Substitutions in a minibinder against a Bacillaceae Aha1-like domain

The target is a Bacillaceae protein annotated as containing an activator of Hsp90 ATPase homologue 1/2-like C-terminal domain. Its site combines strand residues, including Ile11, Lys13, Ile15, Phe98 and Leu100, with helical residues such as Val24, Trp37 and Trp38. The starting binder, 74 residues long, lays its second helix along this surface. All structures and binding outcomes here are computed predictions, and none has been measured.

Target sequence: MMEKQGSLPEIRKTIIVDAPIEKVWEAVSTSDGIAGWWMPSTFEPILGKEFILHAGPYGDSPCKVTELIPYDRVGFDWGKDWHMSFELQQLAGDRTEFALVIPAGIMRE

Starting binder: MTVKEAFDRLMKLMRENASKREVLEAYLDFLLALFKHSFKYPMDSIVRSRAKRGPAKTEQYLEAKDNGEVFILQ

The predicted pose of the binder on its target:
Amino acid sequence: MMEKQGSLPEIRKTIIVDAPIEKVWEAVSTSDGIAGWWMPSTFEPILGKEFILHAGPYGDSPCKVTELIPYDRVGFDWGKDWHMSFELQQLAGDRTEFALVIPAGIMRE
Amino acid sequence: MTVKEAFDRLMKLMRENASKREVLEAYLDFLLALFKHSFKYPMDSIVRSRAKRGPAKTEQYLEAKDNGEVFILQ
């Protein structure tokens, strides 16, 4: 258990949805898609693009797209210190595995 | 886990001043529940996101009624 000192391990949470990967990709790669399950934003699927997550009473969170591989993943910087990625994997039977990922980092607990 | 179950657990951890990691993991579980819900009941998601479909009530996002904290990360 001698992991990286002063860093947090990756957080990865997954779920399987009964939808083809193309539909799941739309849900995480467009501002309308993200608004349908998460929150309104000015997201655009363009690597390096800055965007805003509108967190309601907590105000706006500045973000920047840092990963973009169609039908595979989209990741972004969230505020100053946070990173989040949406990762997709096609499964048999028109199903998709969807993961929310906070990468391992150097943050203190 | 249902959306309600995930939300209730998140709120409980926040009220108890649970660690930041525990709260974050509960928030991600809540987001997964929302995500799955949006594919199980697409008409509900479409209705709640009417701004995507038509001009009438185009700005009517289904806000978290009574507690606008449903979508908030700490």

Each variant is made from and compared with the incumbent, the best design up to that point. Substitutions are always in the binder, and target residues are marked as such.

The first variant combines p.Arg21Gln, p.Leu31Phe and p.Phe71Leu and is predicted to bind more weakly. In helix 2, Arg21 hydrogen-bonds to the backbone of target Pro9 and packs against target Pro9 and Ile11, whereas the shorter glutamine only grazes Ile11. Phe31 keeps target Trp38 but trades Leu100 for Trp37, and loop residue 71 loses its hold on target Trp38. The pose shifts, and the loss cannot be assigned to one substitution.

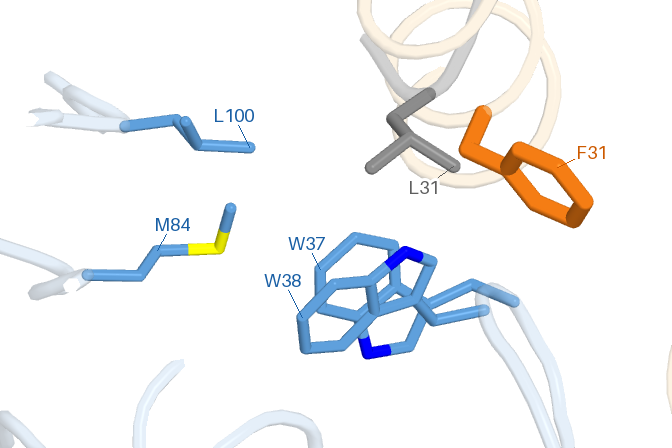
Binder p.Leu31Phe with target Trp37, Trp38, Met84 and Leu100, showing the old side chain in gray, the new in orange and target residues in blue. These views use one predicted model apiece and draw its polar contacts as dashes; the text follows the consensus of the predictions, so the two can differ.

With p.Phe35Tyr, predicted binding is reduced. Both rings pack among target Val17, Val24, Ala27, Val28, Trp37 and Phe98, and tyrosine adds a hydrogen bond to the Val24 backbone. However, the binder moves, and its residues 31, 32 and 36 each lose a packing contact. This nonpolar pocket probably accommodates a hydroxyl only at a cost to the neighboring fit.

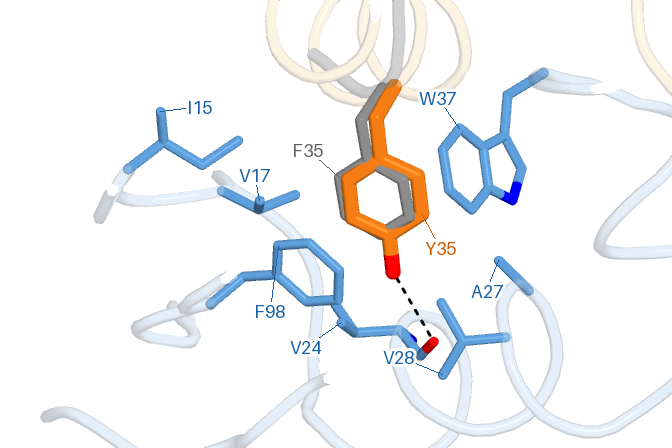
Binder p.Phe35Tyr amid target Ile15, Val17, Val24, Ala27, Val28, Trp37 and Phe98.

The substitution p.Lys36Glu, late in helix 2, ranks far higher and is carried forward. Lysine packs on target Ile15 and hydrogen-bonds to the Ile16 backbone, while glutamate merely brushes Ile15. In the new pose, binder Lys20 bonds to the backbone of target Arg108, and binder Tyr27 exchanges its hydrogen bond with target Trp38 for packing on Trp78 and Met84. Binder Glu25 loses its salt bridge to target Lys13. The benefit plausibly comes from reseating the helix, since the glutamate itself touches so little.

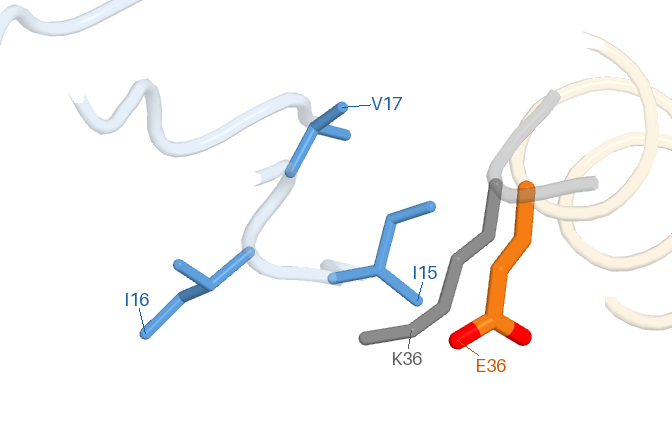
Binder p.Lys36Glu beside target Ile15, Ile16 and Val17.

At the same position, p.Glu36Tyr ranks lower. The ring restores packing on target Ile15 and binder Tyr27 regains its bond to target Trp38, but the shifted binder loses the Arg108 bond and packing on target Met84. Lysine and tyrosine both lean on target Ile15 and both trail glutamate, suggesting that close contact here favors a poorer seating.

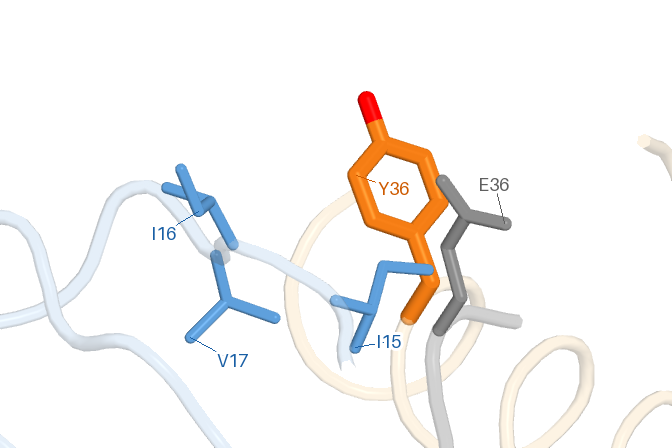
Binder p.Glu36Tyr beside target Ile15, Ile16 and Val17.

Together, p.Leu32Ile, p.Ala51Gly and p.Asp66Ile are computed to be unfavorable. Isoleucine at 32 retains target Lys13, Ile15, Phe98 and Leu100 but drops Thr14. In helix 3, glycine removes the methyl group that rests on target Trp38 and may loosen the helix. Ile66 removes a like charge near target Asp81 but makes no stable contact. Any relief from repulsion appears outweighed in the altered pose.

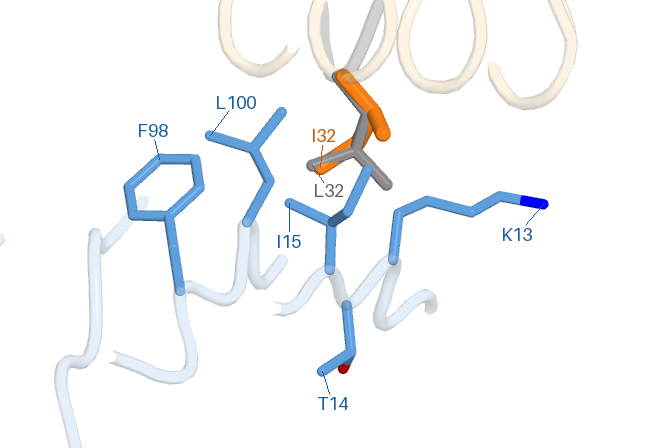
Binder p.Leu32Ile with target Lys13, Thr14, Ile15, Phe98 and Leu100.

The variant p.Leu62Gln is expected to reduce affinity. Leucine, in helix 3, packs against target Trp78 and Trp82, whereas glutamine finds no lasting partner. The pose changes, taking binder Tyr27 off target Trp78 and Met84. A polar amide is probably a poor replacement for hydrocarbon against these indole rings.

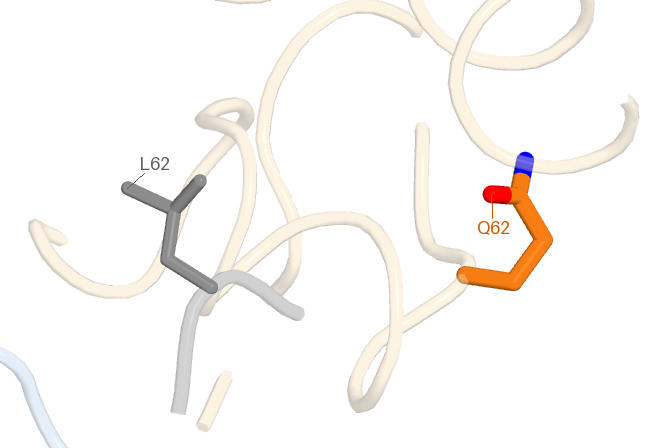
Binder p.Leu62Gln, with the old binder laid onto the new pose and no target residue near enough to draw.

Introducing p.Tyr27Ile gives much weaker predicted binding. Tyrosine extends from helix 2 to target Trp78 and Met84, but isoleucine holds no steady contact. As the binder shifts, its Leu28 leaves target Met84 and its Lys52 leaves target Pro40 and Ala55. Hydrophobicity alone seems insufficient here, where the ring's reach may help position both helices.

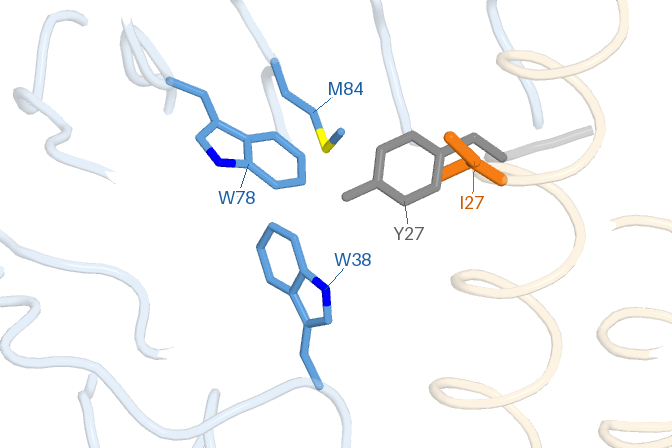
Binder p.Tyr27Ile with target Trp38, Trp78 and Met84.

Predicted binding falls with p.Lys52Ala. The long lysine side chain in helix 3 lies against target Pro40, Ala55 and Tyr58, while alanine only skims target Trp38. Binder residues 27, 31 and 59 also lose contacts. In this background, the lysine's packing may help hold helix 3 in place.

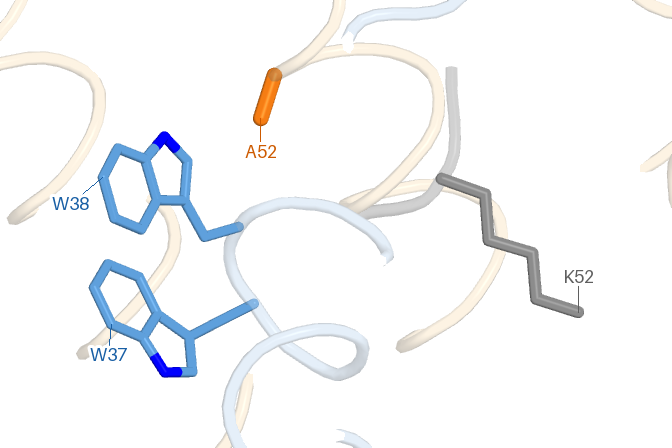
Binder p.Lys52Ala near target Trp37 and Trp38, with the old binder laid onto the new pose.

The combination of p.Arg21Leu, p.Glu63Ala and p.Asp66Leu ranks below the incumbent. Leu21 packs on target Leu8 and Ile11 but cannot make arginine's hydrogen bond to the Pro9 backbone. In helix 3, Ala63 exchanges a glancing contact with target Lys80 for others with Met39 and Trp78, and Leu66 replaces the charge near target Asp81 with a faint touch on Trp82. The pose shifts and packing on target Met84 and Trp37 is lost. The three effects cannot be separated.

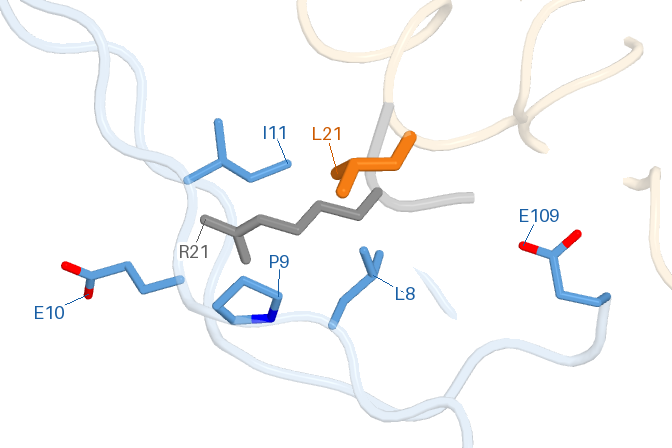
Binder p.Arg21Leu with target Leu8, Pro9, Glu10, Ile11 and Glu109.

With p.Glu25Gln, predicted binding is essentially unchanged, and the incumbent stays. This helix 2 residue keeps its packing on target Ile11 and gives up Lys13. Its salt bridge is already absent in the incumbent, which may be why the charge matters little.

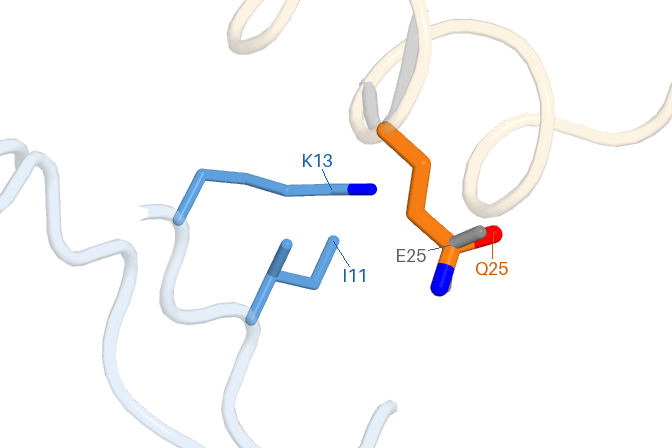
Binder p.Glu25Gln beside target Ile11 and Lys13.

Jointly, p.Met43Tyr, p.Lys52Gln and p.Pro55Phe are expected to enhance affinity, and all are carried forward. In helix 3, proline touches target Trp38 and Met39, while phenylalanine also reaches Leu53, Ser61 and Trp78. Gln52 keeps target Ala55, trades Pro40 and Tyr58 for Met39, and hydrogen-bonds to the His54 backbone. Loop residue 43 has no stable contact before or after. Binder Tyr27 leaves target Trp78 and bonds to Trp38 again, and binder Arg53 bonds to target Tyr58. Broader aromatic packing and removal of a helical proline are plausible contributors, but neither is isolated.

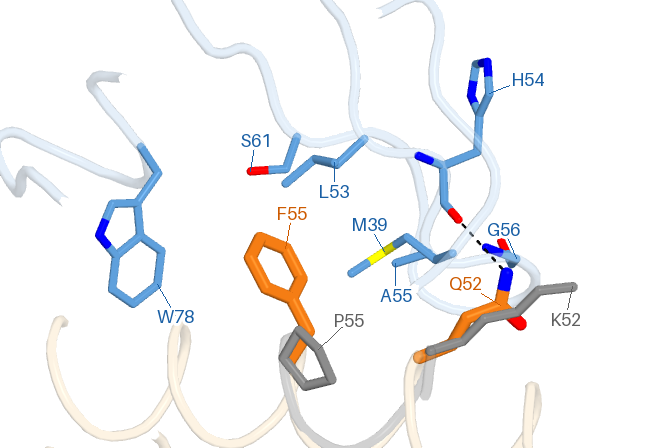
Binder p.Lys52Gln and p.Pro55Phe with target Met39, Leu53, His54, Ala55, Gly56, Ser61 and Trp78.

The helix 3 substitution p.Val47Ile ranks about level and is not retained. Valine has no steady contact, and the extra methylene of isoleucine just reaches target Trp37, apparently too lightly to matter.

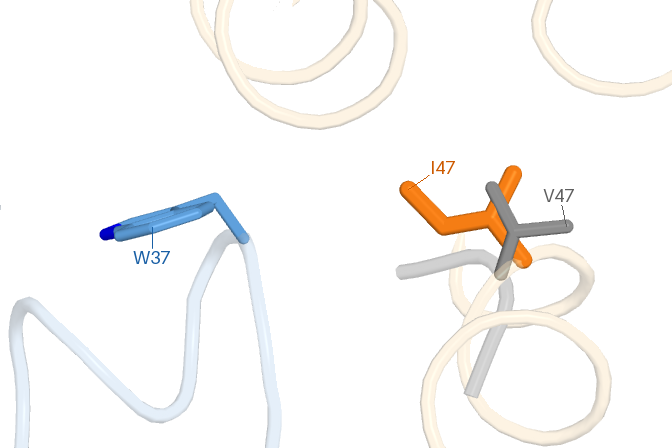
Binder p.Val47Ile near target Trp37.

A variant carrying p.Leu31Ile, p.Leu32Val and p.Leu34Tyr, all in helix 2, is predicted to bind more weakly. Ile31 loses target Met84 and Val32 loses target Thr14, while Tyr34 packs on target Trp37, which leucine only grazes. A few contacts form elsewhere, but binder Phe35 parts from target Ala27. Side chains branched at the beta carbon may fit this helix face less well than leucine, although neither is tested alone.

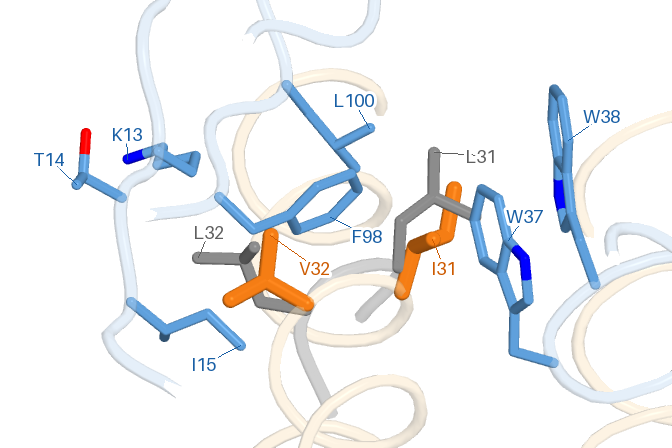
Binder p.Leu32Val and p.Leu31Ile with target Lys13, Thr14, Ile15, Trp37, Trp38, Phe98 and Leu100.

For p.Asp29Tyr, predicted binding is about the same, so aspartate remains. Tyrosine preserves this helix 2 position's packing on target Lys13 but forfeits the salt bridge. New contacts from binder residues 39, 43 and 62 may compensate, or the ion pair may simply contribute little.

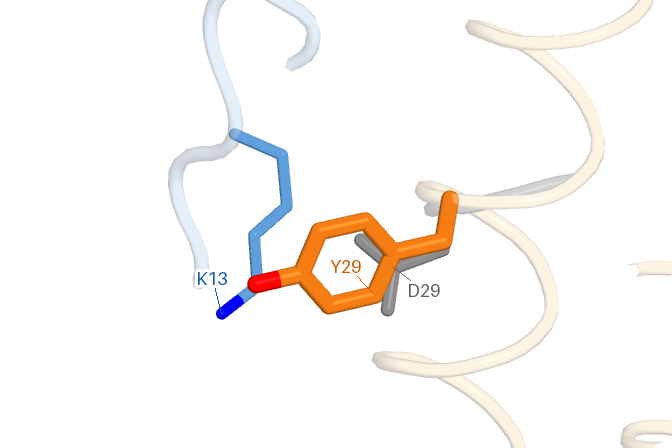
Binder p.Asp29Tyr beside target Lys13.

The set p.Glu25Ile, p.Leu34Ser and p.Arg53Glu is computed to be roughly neutral and is not adopted. Ile25 keeps target Ile11 and loses Lys13, and Ser34, like leucine, is only marginally in contact with target Trp37. Glu53 still packs on target Tyr58 but lacks arginine's hydrogen bond. These positions appear tolerant, though opposing effects could cancel.

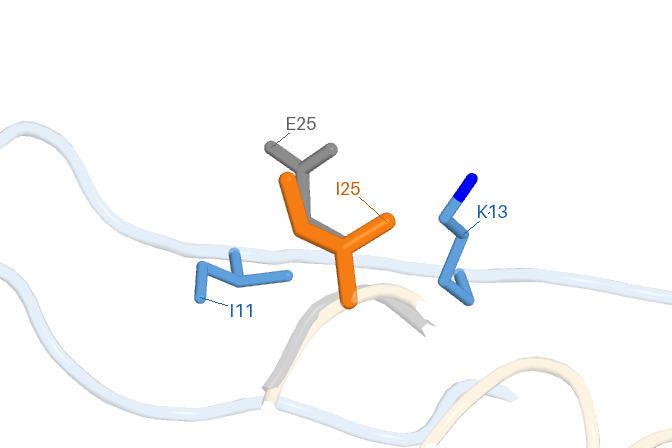
Binder p.Glu25Ile beside target Ile11 and Lys13.

Next, p.Gln52Ala ranks alongside the incumbent, which is kept. Alanine gives up target Met39 and the bond to the His54 backbone, but packs on target Ala55 and Tyr58. In the earlier background, alanine loses those two contacts and ranks lower. Binder Phe55 may now secure this part of helix 3, making a long side chain at 52 dispensable.

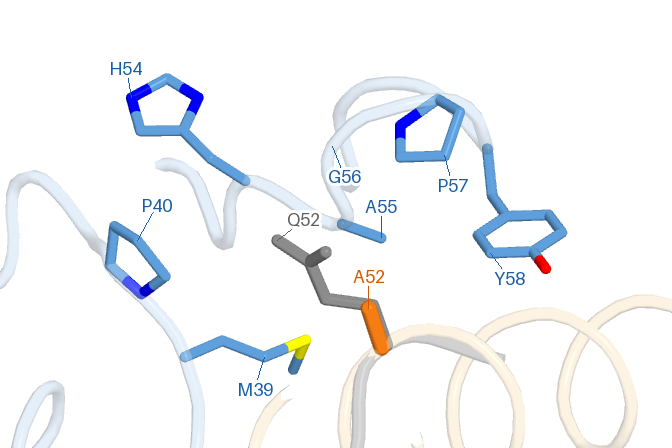
Binder p.Gln52Ala with target Met39, Pro40, His54, Ala55, Gly56, Pro57 and Tyr58.

With p.Asp44Ser, predicted binding is improved, and the substitution is retained. Neither residue at this loop position contacts the target steadily. The adjacent binder Tyr43, however, now packs on target Gly36 and Trp37 and hydrogen-bonds to the Trp38 backbone, while binder Arg21 loses a bond to the backbone of target Glu10. The small, uncharged serine probably acts indirectly, letting the loop settle its tyrosine against the target.

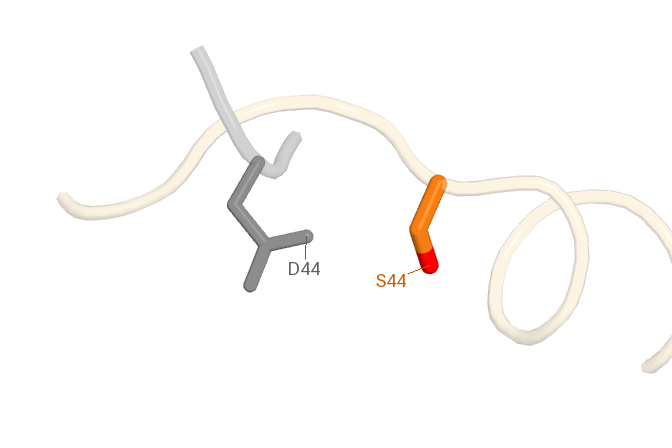
Binder p.Asp44Ser, with the old binder laid onto the new pose and no target residue near enough to draw.

The best design overall carries p.Lys36Glu, p.Met43Tyr, p.Asp44Ser, p.Lys52Gln and p.Pro55Phe. It is predicted to bind much more tightly than the start, and its interface is modelled with confidence.

Final binder: MTVKEAFDRLMKLMRENASKREVLEAYLDFLLALFEHSFKYPYSSIVRSRAQRGFAKTEQYLEAKDNGEVFILQ

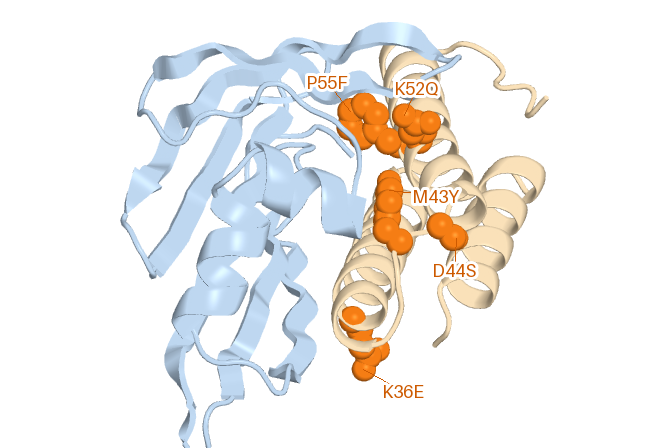
The final complex, with the target pale blue, the binder pale orange and side chains that differ from the start as orange spheres.

The predictions favor a binder that covers this target's nonpolar surface with two helices. Helix 2 carries the core, with leucines at 24, 28, 31 and 32 against the target's strands, phenylalanine at 35 in the pocket by target Val24 and Phe98, and tyrosine at 27 reaching toward target Trp38 and Met84. Binder Arg21 supplies a hydrogen bond to the target backbone, though it is only ever replaced in combination. Helix 3 is favored with leucine at 62 against target Trp78 and Trp82 and, as part of a joint change, phenylalanine at 55. Glutamate at 36 and serine at 44, beside Tyr43, seem to help by positioning other residues.

The predictions disfavor a hydroxyl on the ring at 35, a short branched side chain at 27, a polar amide at 62, lysine or tyrosine at 36 and, less certainly, beta branching at 31 and 32. Charge pairing with target Lys13 appears optional, and position 52 tolerates alanine in the later background but not the earlier one.